Biochemist: What are the two sequences?

Structural biologist: The target is a Tudor domain-containing protein from an unclassified Brevundimonas, possibly just one domain of it: MKIILALAAALTLGACATSQSGSAAPGALTWAAPDGAWVLAEWKDGAYYPGVLKRAGVGRYAVRFDDGTEAMVRPDQIRPYDWQPGARIACQVVEGRMDPVTVATLGPGTTDLGVIDDAGVAYTTTTGRCRAL

The starting design is a 64-residue minibinder: QQQQQRRVELEGYTFDYYYDPDGRLVIVFNAPLEELKRKLGGGDAKALSEFFKKIQKEIKKQQQ

All structures and effects on binding here are computed, not measured.

Biochemist: Where does the binder sit?

Structural biologist: Its third strand pairs with the target's Ala122 to Thr124 through backbone hydrogen bonds. Its second helix covers the target's Pro85, Ala104, Thr105 and Ile116, and its Asp22 forms a salt bridge with the target's Arg129. Every edit is in the binder, and residues numbered above 64 belong to the target.

Biochemist: What do p.Ser49Tyr and p.Phe52Leu do together?

Structural biologist: Predicted affinity is much lower. In the second helix, Ser49 hydrogen-bonds to the target's Ala104 backbone, while Phe52 covers Ala104, Thr105, Gly114, Ile116 and Ala122. The variant cannot be placed reliably. Tyrosine may crowd the site, or leucine may underfill it.

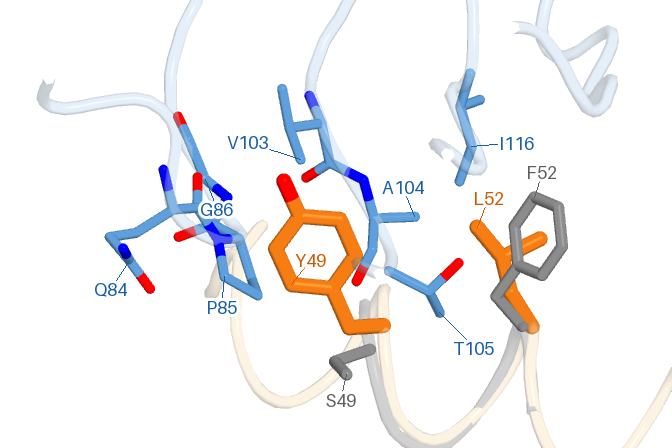
Edits p.Ser49Tyr and p.Phe52Leu overlaid on the earlier pose near Pro85, Ala104, Thr105 and Ile116, with old side chains gray, new ones orange and target residues blue. In every panel, a dashed line is a polar contact in that particular model; the text goes by what most predictions agree on, which may be fewer bonds.

Biochemist: And p.Leu25Gln with p.Ser49Asn?

Structural biologist: The pair is computed to be unfavorable. Leu25, in the third strand, lies against the target's Thr124 and hydrogen-bonds to it through the backbone. Glutamine is more polar, and asparagine outgrows Ser49, but the pose is uncertain and neither edit can be singled out.

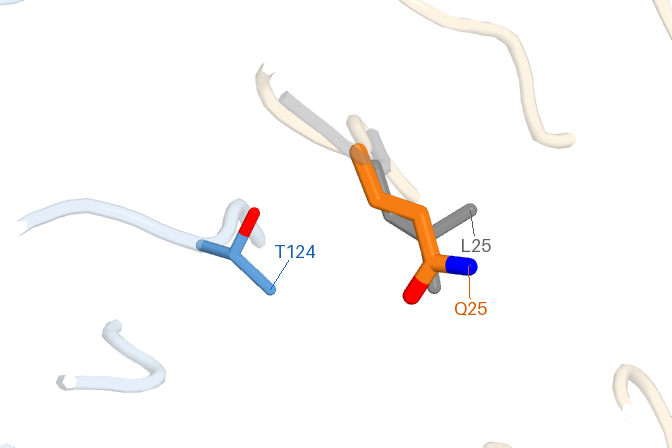
Edit p.Leu25Gln beside the target's Thr124.

Biochemist: What about p.Gln5Arg?

Structural biologist: It is predicted to be helpful and becomes the baseline. Neither residue at this loop position keeps contact with the target, so the effect seems indirect. The binder's Phe29 gains contact with Ile116 and Gly120, including a backbone hydrogen bond to Gly120, while Ile27 eases off Ala122 and Phe52 off Ile116.

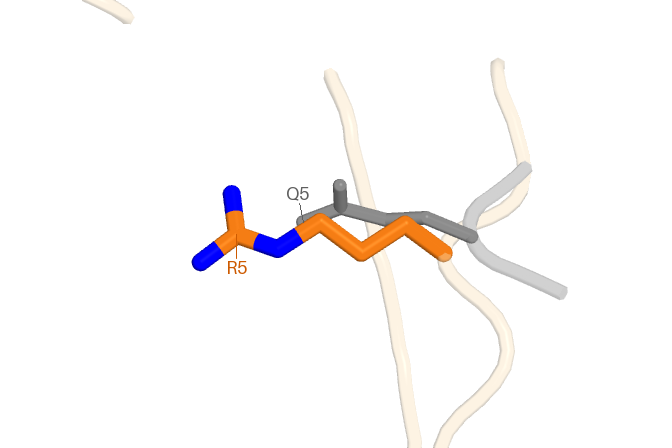
Edit p.Gln5Arg, with no target residue close enough to draw.

Biochemist: How does p.Leu33Asn fare?

Structural biologist: It is less likely to bind, by the model. Leu33, in the first helix, touches the target's Ile116 to Asp118 and hydrogen-bonds to the Asp118 backbone. Asparagine loses these contacts, and Phe29 loses its bond to Gly120. A nonpolar side chain probably holds this end in place.

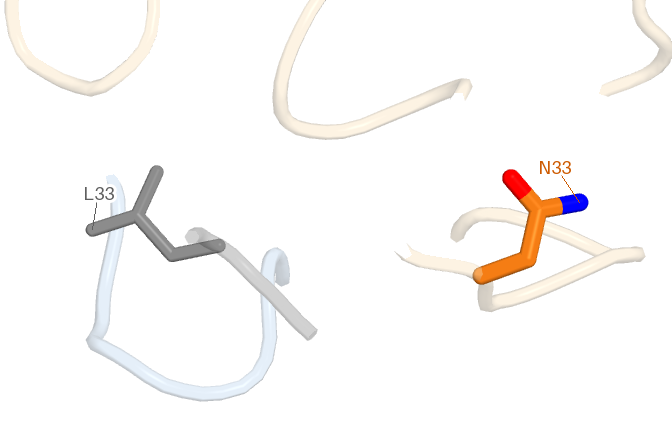
Edit p.Leu33Asn, with the old binder overlaid on the new pose and no target residue close enough to draw.

Biochemist: And p.Leu25Tyr?

Structural biologist: It is computed to be strongly unfavorable. Leu25 bonds to the target's Thr124, whereas tyrosine leaves no dependable pose. The ring may disturb the strand pairing.

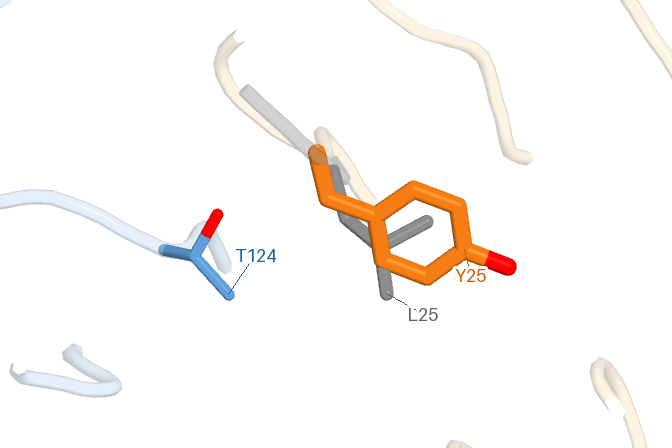
Edit p.Leu25Tyr beside the target's Thr124.

Biochemist: What happens with p.Val26Leu?

Structural biologist: Predicted affinity is lower. Val26 only grazes the target's Val121 to Tyr123. Leucine presses against Tyr123, but Phe29 draws away from Ile116 and Gly120. Valine's branching near the backbone may suit this strand better.

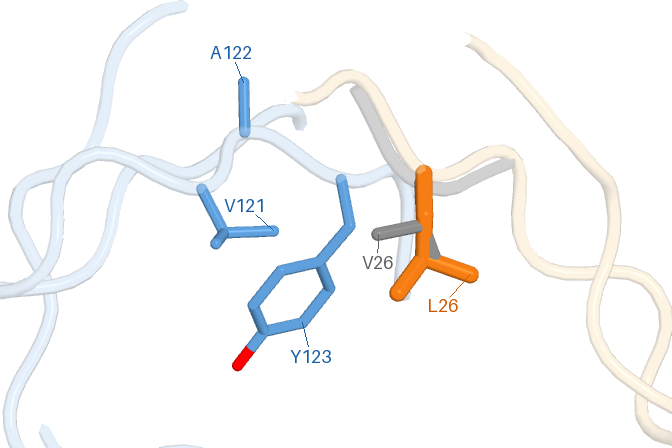
Edit p.Val26Leu near the target's Val121, Ala122 and Tyr123.

Biochemist: And p.Arg24Ala with p.Phe52Ser?

Structural biologist: Together they are predicted to be very harmful. Arg24, in the third strand, hydrogen-bonds to the target's backbone at Gln92 and Val93, and Phe52 covers the patch around Ala104. Both large side chains go, and the placement becomes uncertain. Either loss could be responsible.

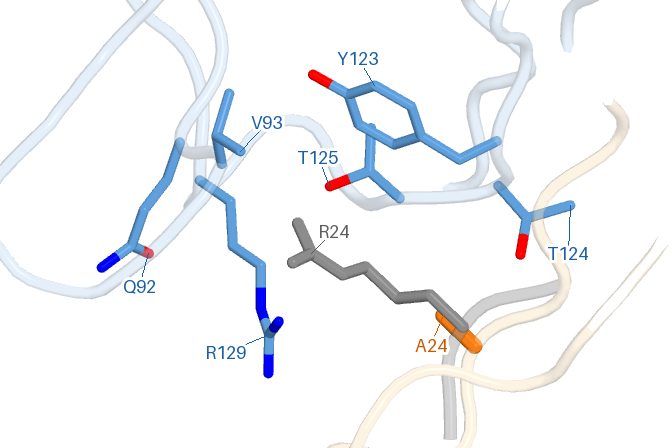
Edit p.Arg24Ala overlaid on the earlier pose near the target's Gln92, Val93, Thr124 and Arg129.

Biochemist: What does p.Ile27Leu do?

Structural biologist: The variant is far less likely to bind, by the model. Leucine keeps Ile27's backbone hydrogen bond to the target's Ala122 and even adds contact there, so the contacts don't explain the drop.

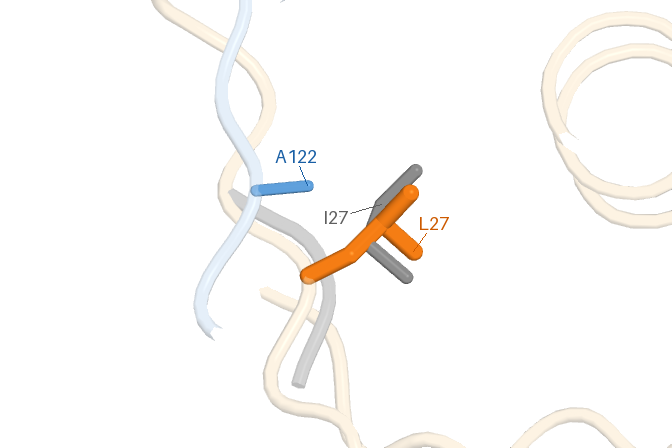
Edit p.Ile27Leu beside the target's Ala122.

Biochemist: And p.Leu48Lys?

Structural biologist: Predicted affinity is much lower. Leu48, in the second helix, brushes the target's Ile116. Lysine brushes Ala104 instead, and Phe29 loses its hold on Ile116 and Gly120. A charge probably sits poorly in these nonpolar surroundings.

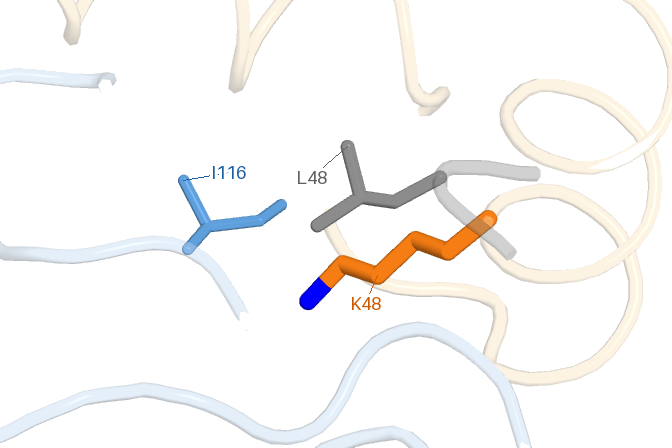
Edit p.Leu48Lys near the target's Ile116.

Biochemist: How about p.Ile27Tyr with p.Leu36Val?

Structural biologist: The combination is computed to be unfavorable. Tyr27 keeps the backbone bond and leans on the target's Ala122. In the first helix, Val36 loses leucine's light touch on Ile116, and nearby Phe29 loosens against Gly120. The edits' effects can't be separated.

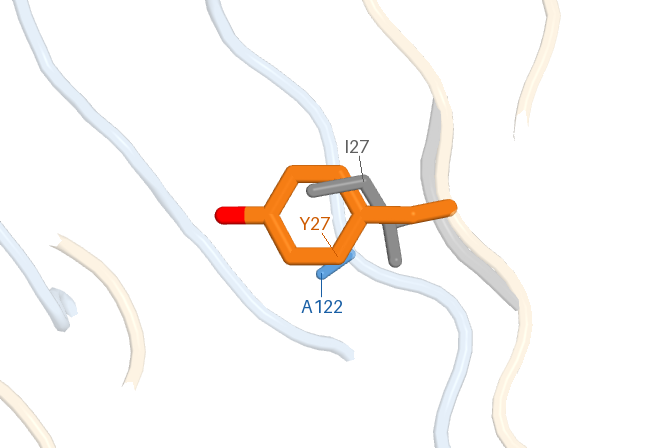
Edit p.Ile27Tyr beside the target's Ala122.

Biochemist: And p.Ile27Val alone?

Structural biologist: It is predicted to be harmful, though the bond to the target's Ala122 is unchanged. Valine shares isoleucine's branching, so that alone isn't enough. Isoleucine's exact size and shape may matter.

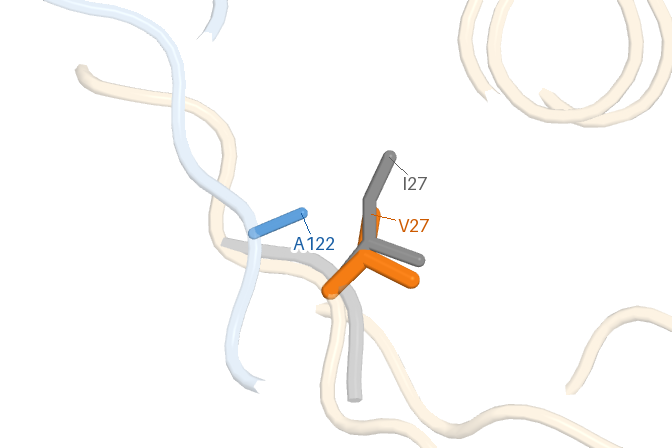
Edit p.Ile27Val beside the target's Ala122.

Biochemist: What about p.Phe29Met?

Structural biologist: It is predicted to be harmless, and the baseline stays. In this loop, methionine gives up the ring's contacts with the target's Ile116 and Ala122 but still touches Gly120 and bonds to its backbone. That suggests the ring is dispensable.

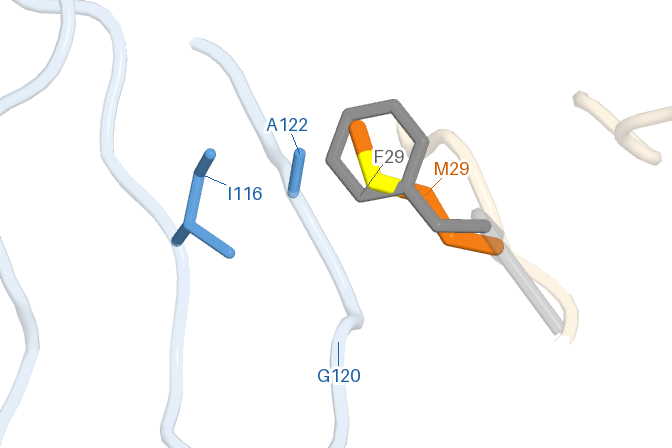
Edit p.Phe29Met near the target's Ile116, Gly120 and Ala122.

Biochemist: And p.Ala45Asn?

Structural biologist: Predicted affinity is higher, and the edit joins the baseline. Ala45, in the second helix, touches the target's Pro85. Asparagine reaches Gly86 too, and Leu33 gains contact with Thr102. A longer polar side chain may suit this rim of the site.

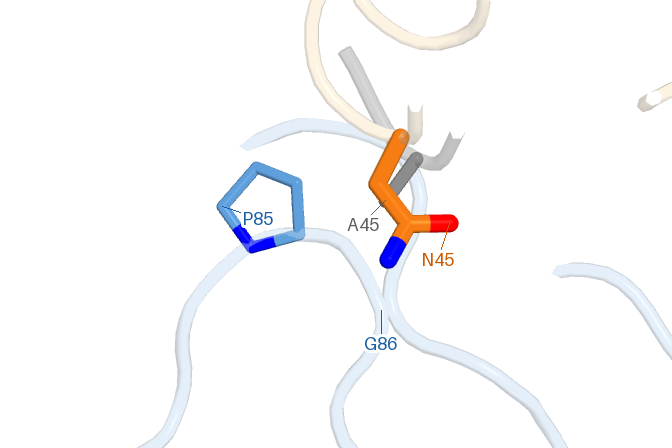
Edit p.Ala45Asn beside the target's Pro85 and Gly86.

Biochemist: What does p.Arg24Asn do?

Structural biologist: It is computed to be unfavorable. Arginine lies along the target's Tyr123 to Thr125 and bonds to Gln92 and Val93, while asparagine touches only Thr124. Arginine's reach apparently outweighs any repulsion from the target's nearby Arg129.

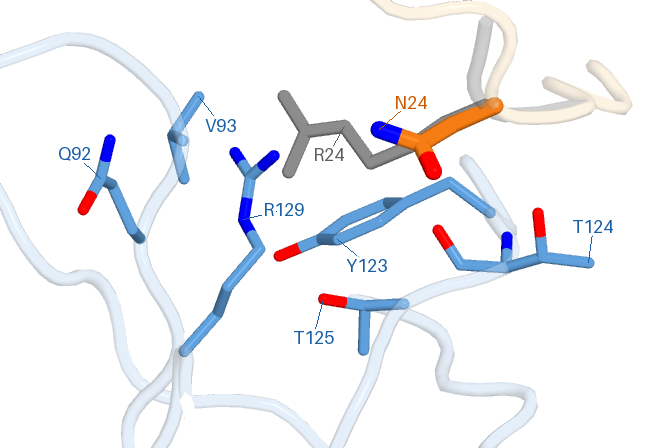
Edit p.Arg24Asn near the target's Gln92, Val93, Tyr123 to Thr125 and Arg129.

Biochemist: And p.Phe29Asn with p.Leu33Tyr?

Structural biologist: This variant is much less likely to bind, by the model. Phe29 and Leu33 flank the target's Ile116 and bond to Gly120 and Asp118, respectively. Their replacements yield no reliable pose. Lost nonpolar contact at 29 or crowding at 33 could explain it.

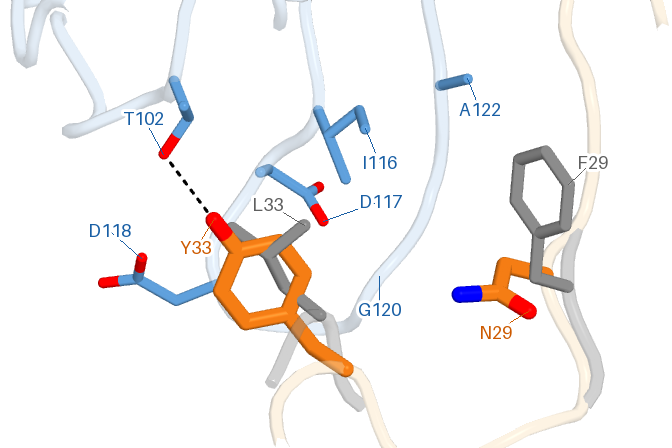
Edits p.Phe29Asn and p.Leu33Tyr near the target's Thr102, Ile116, Asp118 and Gly120.

Biochemist: How do p.Thr14Ile and p.Ala31Glu fare?

Structural biologist: They are computed to be favorable, and both enter the baseline. Position 14, in the second strand, stays clear of the target, and loop position 31 only skims Ala119 and Gly120 either way. Leu48 gains contact with Ala104, while Phe29 leaves Ala122 and Leu33 leaves Thr102. These shifts offer no clear explanation, and neither edit can take sole credit.

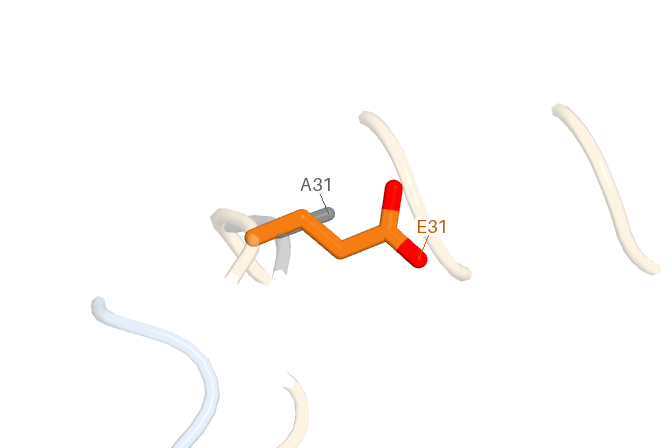
Edit p.Ala31Glu, with no target residue close enough to draw.

Biochemist: And p.Lys53Glu?

Structural biologist: Predicted affinity is about the same, so the baseline stands. Lys53, in the second helix, rests against the target's Thr105, which glutamate merely grazes. Neither that contact nor the charge seems important.

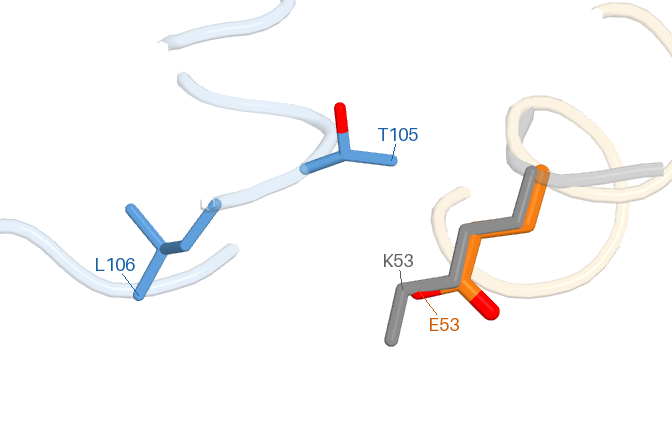
Edit p.Lys53Glu near the target's Thr105 and Leu106.

Biochemist: What about p.Val28Phe?

Structural biologist: It is computed to be neutral and isn't kept. Val28, in the third strand, skims the target's Gly120. Phenylalanine lies against Val121, and Asp22 and Phe29 gain contact with Arg129 and Ala122. There seems to be room for a ring, but no benefit.

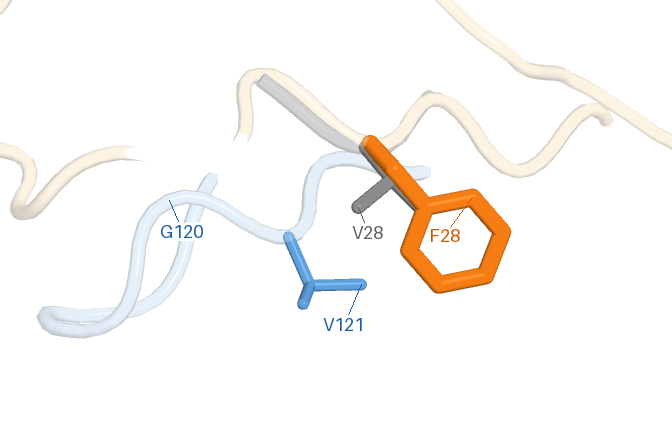
Edit p.Val28Phe near the target's Gly120 and Val121.

Biochemist: And p.Lys57Glu?

Structural biologist: The edit is predicted to be harmless, leaving the baseline unchanged. Neither side chain at this second-helix position stays in contact with the target, which probably explains the tolerance.

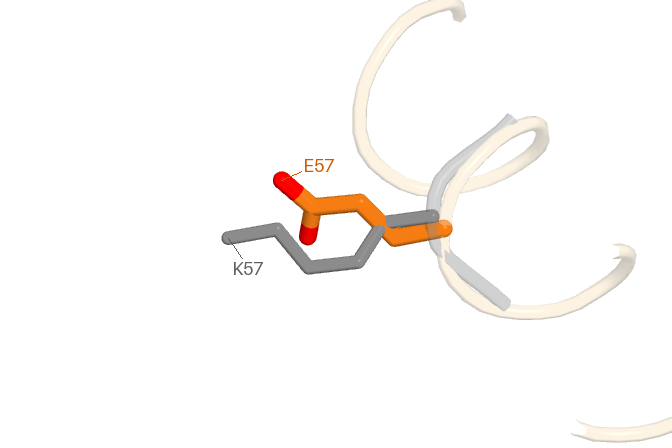
Edit p.Lys57Glu, with no target residue close enough to draw.

Biochemist: Which design is best overall?

Structural biologist: The one carrying p.Gln5Arg, p.Thr14Ile, p.Ala31Glu and p.Ala45Asn. Its predicted affinity is much higher than the starting design's, and its interface is modelled with confidence: QQQQRRRVELEGYIFDYYYDPDGRLVIVFNEPLEELKRKLGGGDNKALSEFFKKIQKEIKKQQQ

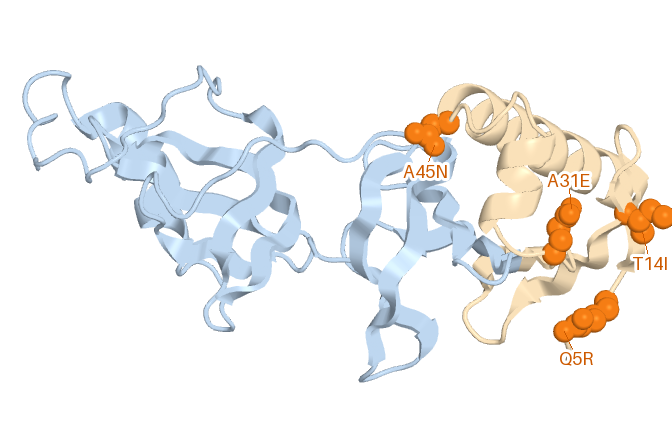
The final complex, with the target pale blue, the binder pale orange and side chains that differ from the start as orange spheres.

Biochemist: So what does this target want from a binder?

Structural biologist: The predictions favor a run of backbone hydrogen bonds, from binder positions 25, 27, 29 and 33 to the target's Thr124, Ala122, Gly120 and Asp118. Along it they favor leucine at 25, valine at 26, isoleucine at 27, phenylalanine or methionine at 29, and leucine at 33. Position 24 suits arginine, long enough to reach the target's Gln92 and Val93.

On the second helix, they favor asparagine at 45, against the target's Pro85 and Gly86, and nonpolar leucine at 48. Small Ser49 and aromatic Phe52 look worth keeping, though they change only in paired edits. Arg5 and the Ile14 and Glu31 pair are favored despite little direct contact, while positions 28, 53 and 57 tolerate the changes tried.

They disfavor shortening Arg24, a ring at 25, asparagine at 33, lysine at 48, and even conservative swaps at 26 and 27, where added contact can accompany lower predicted affinity.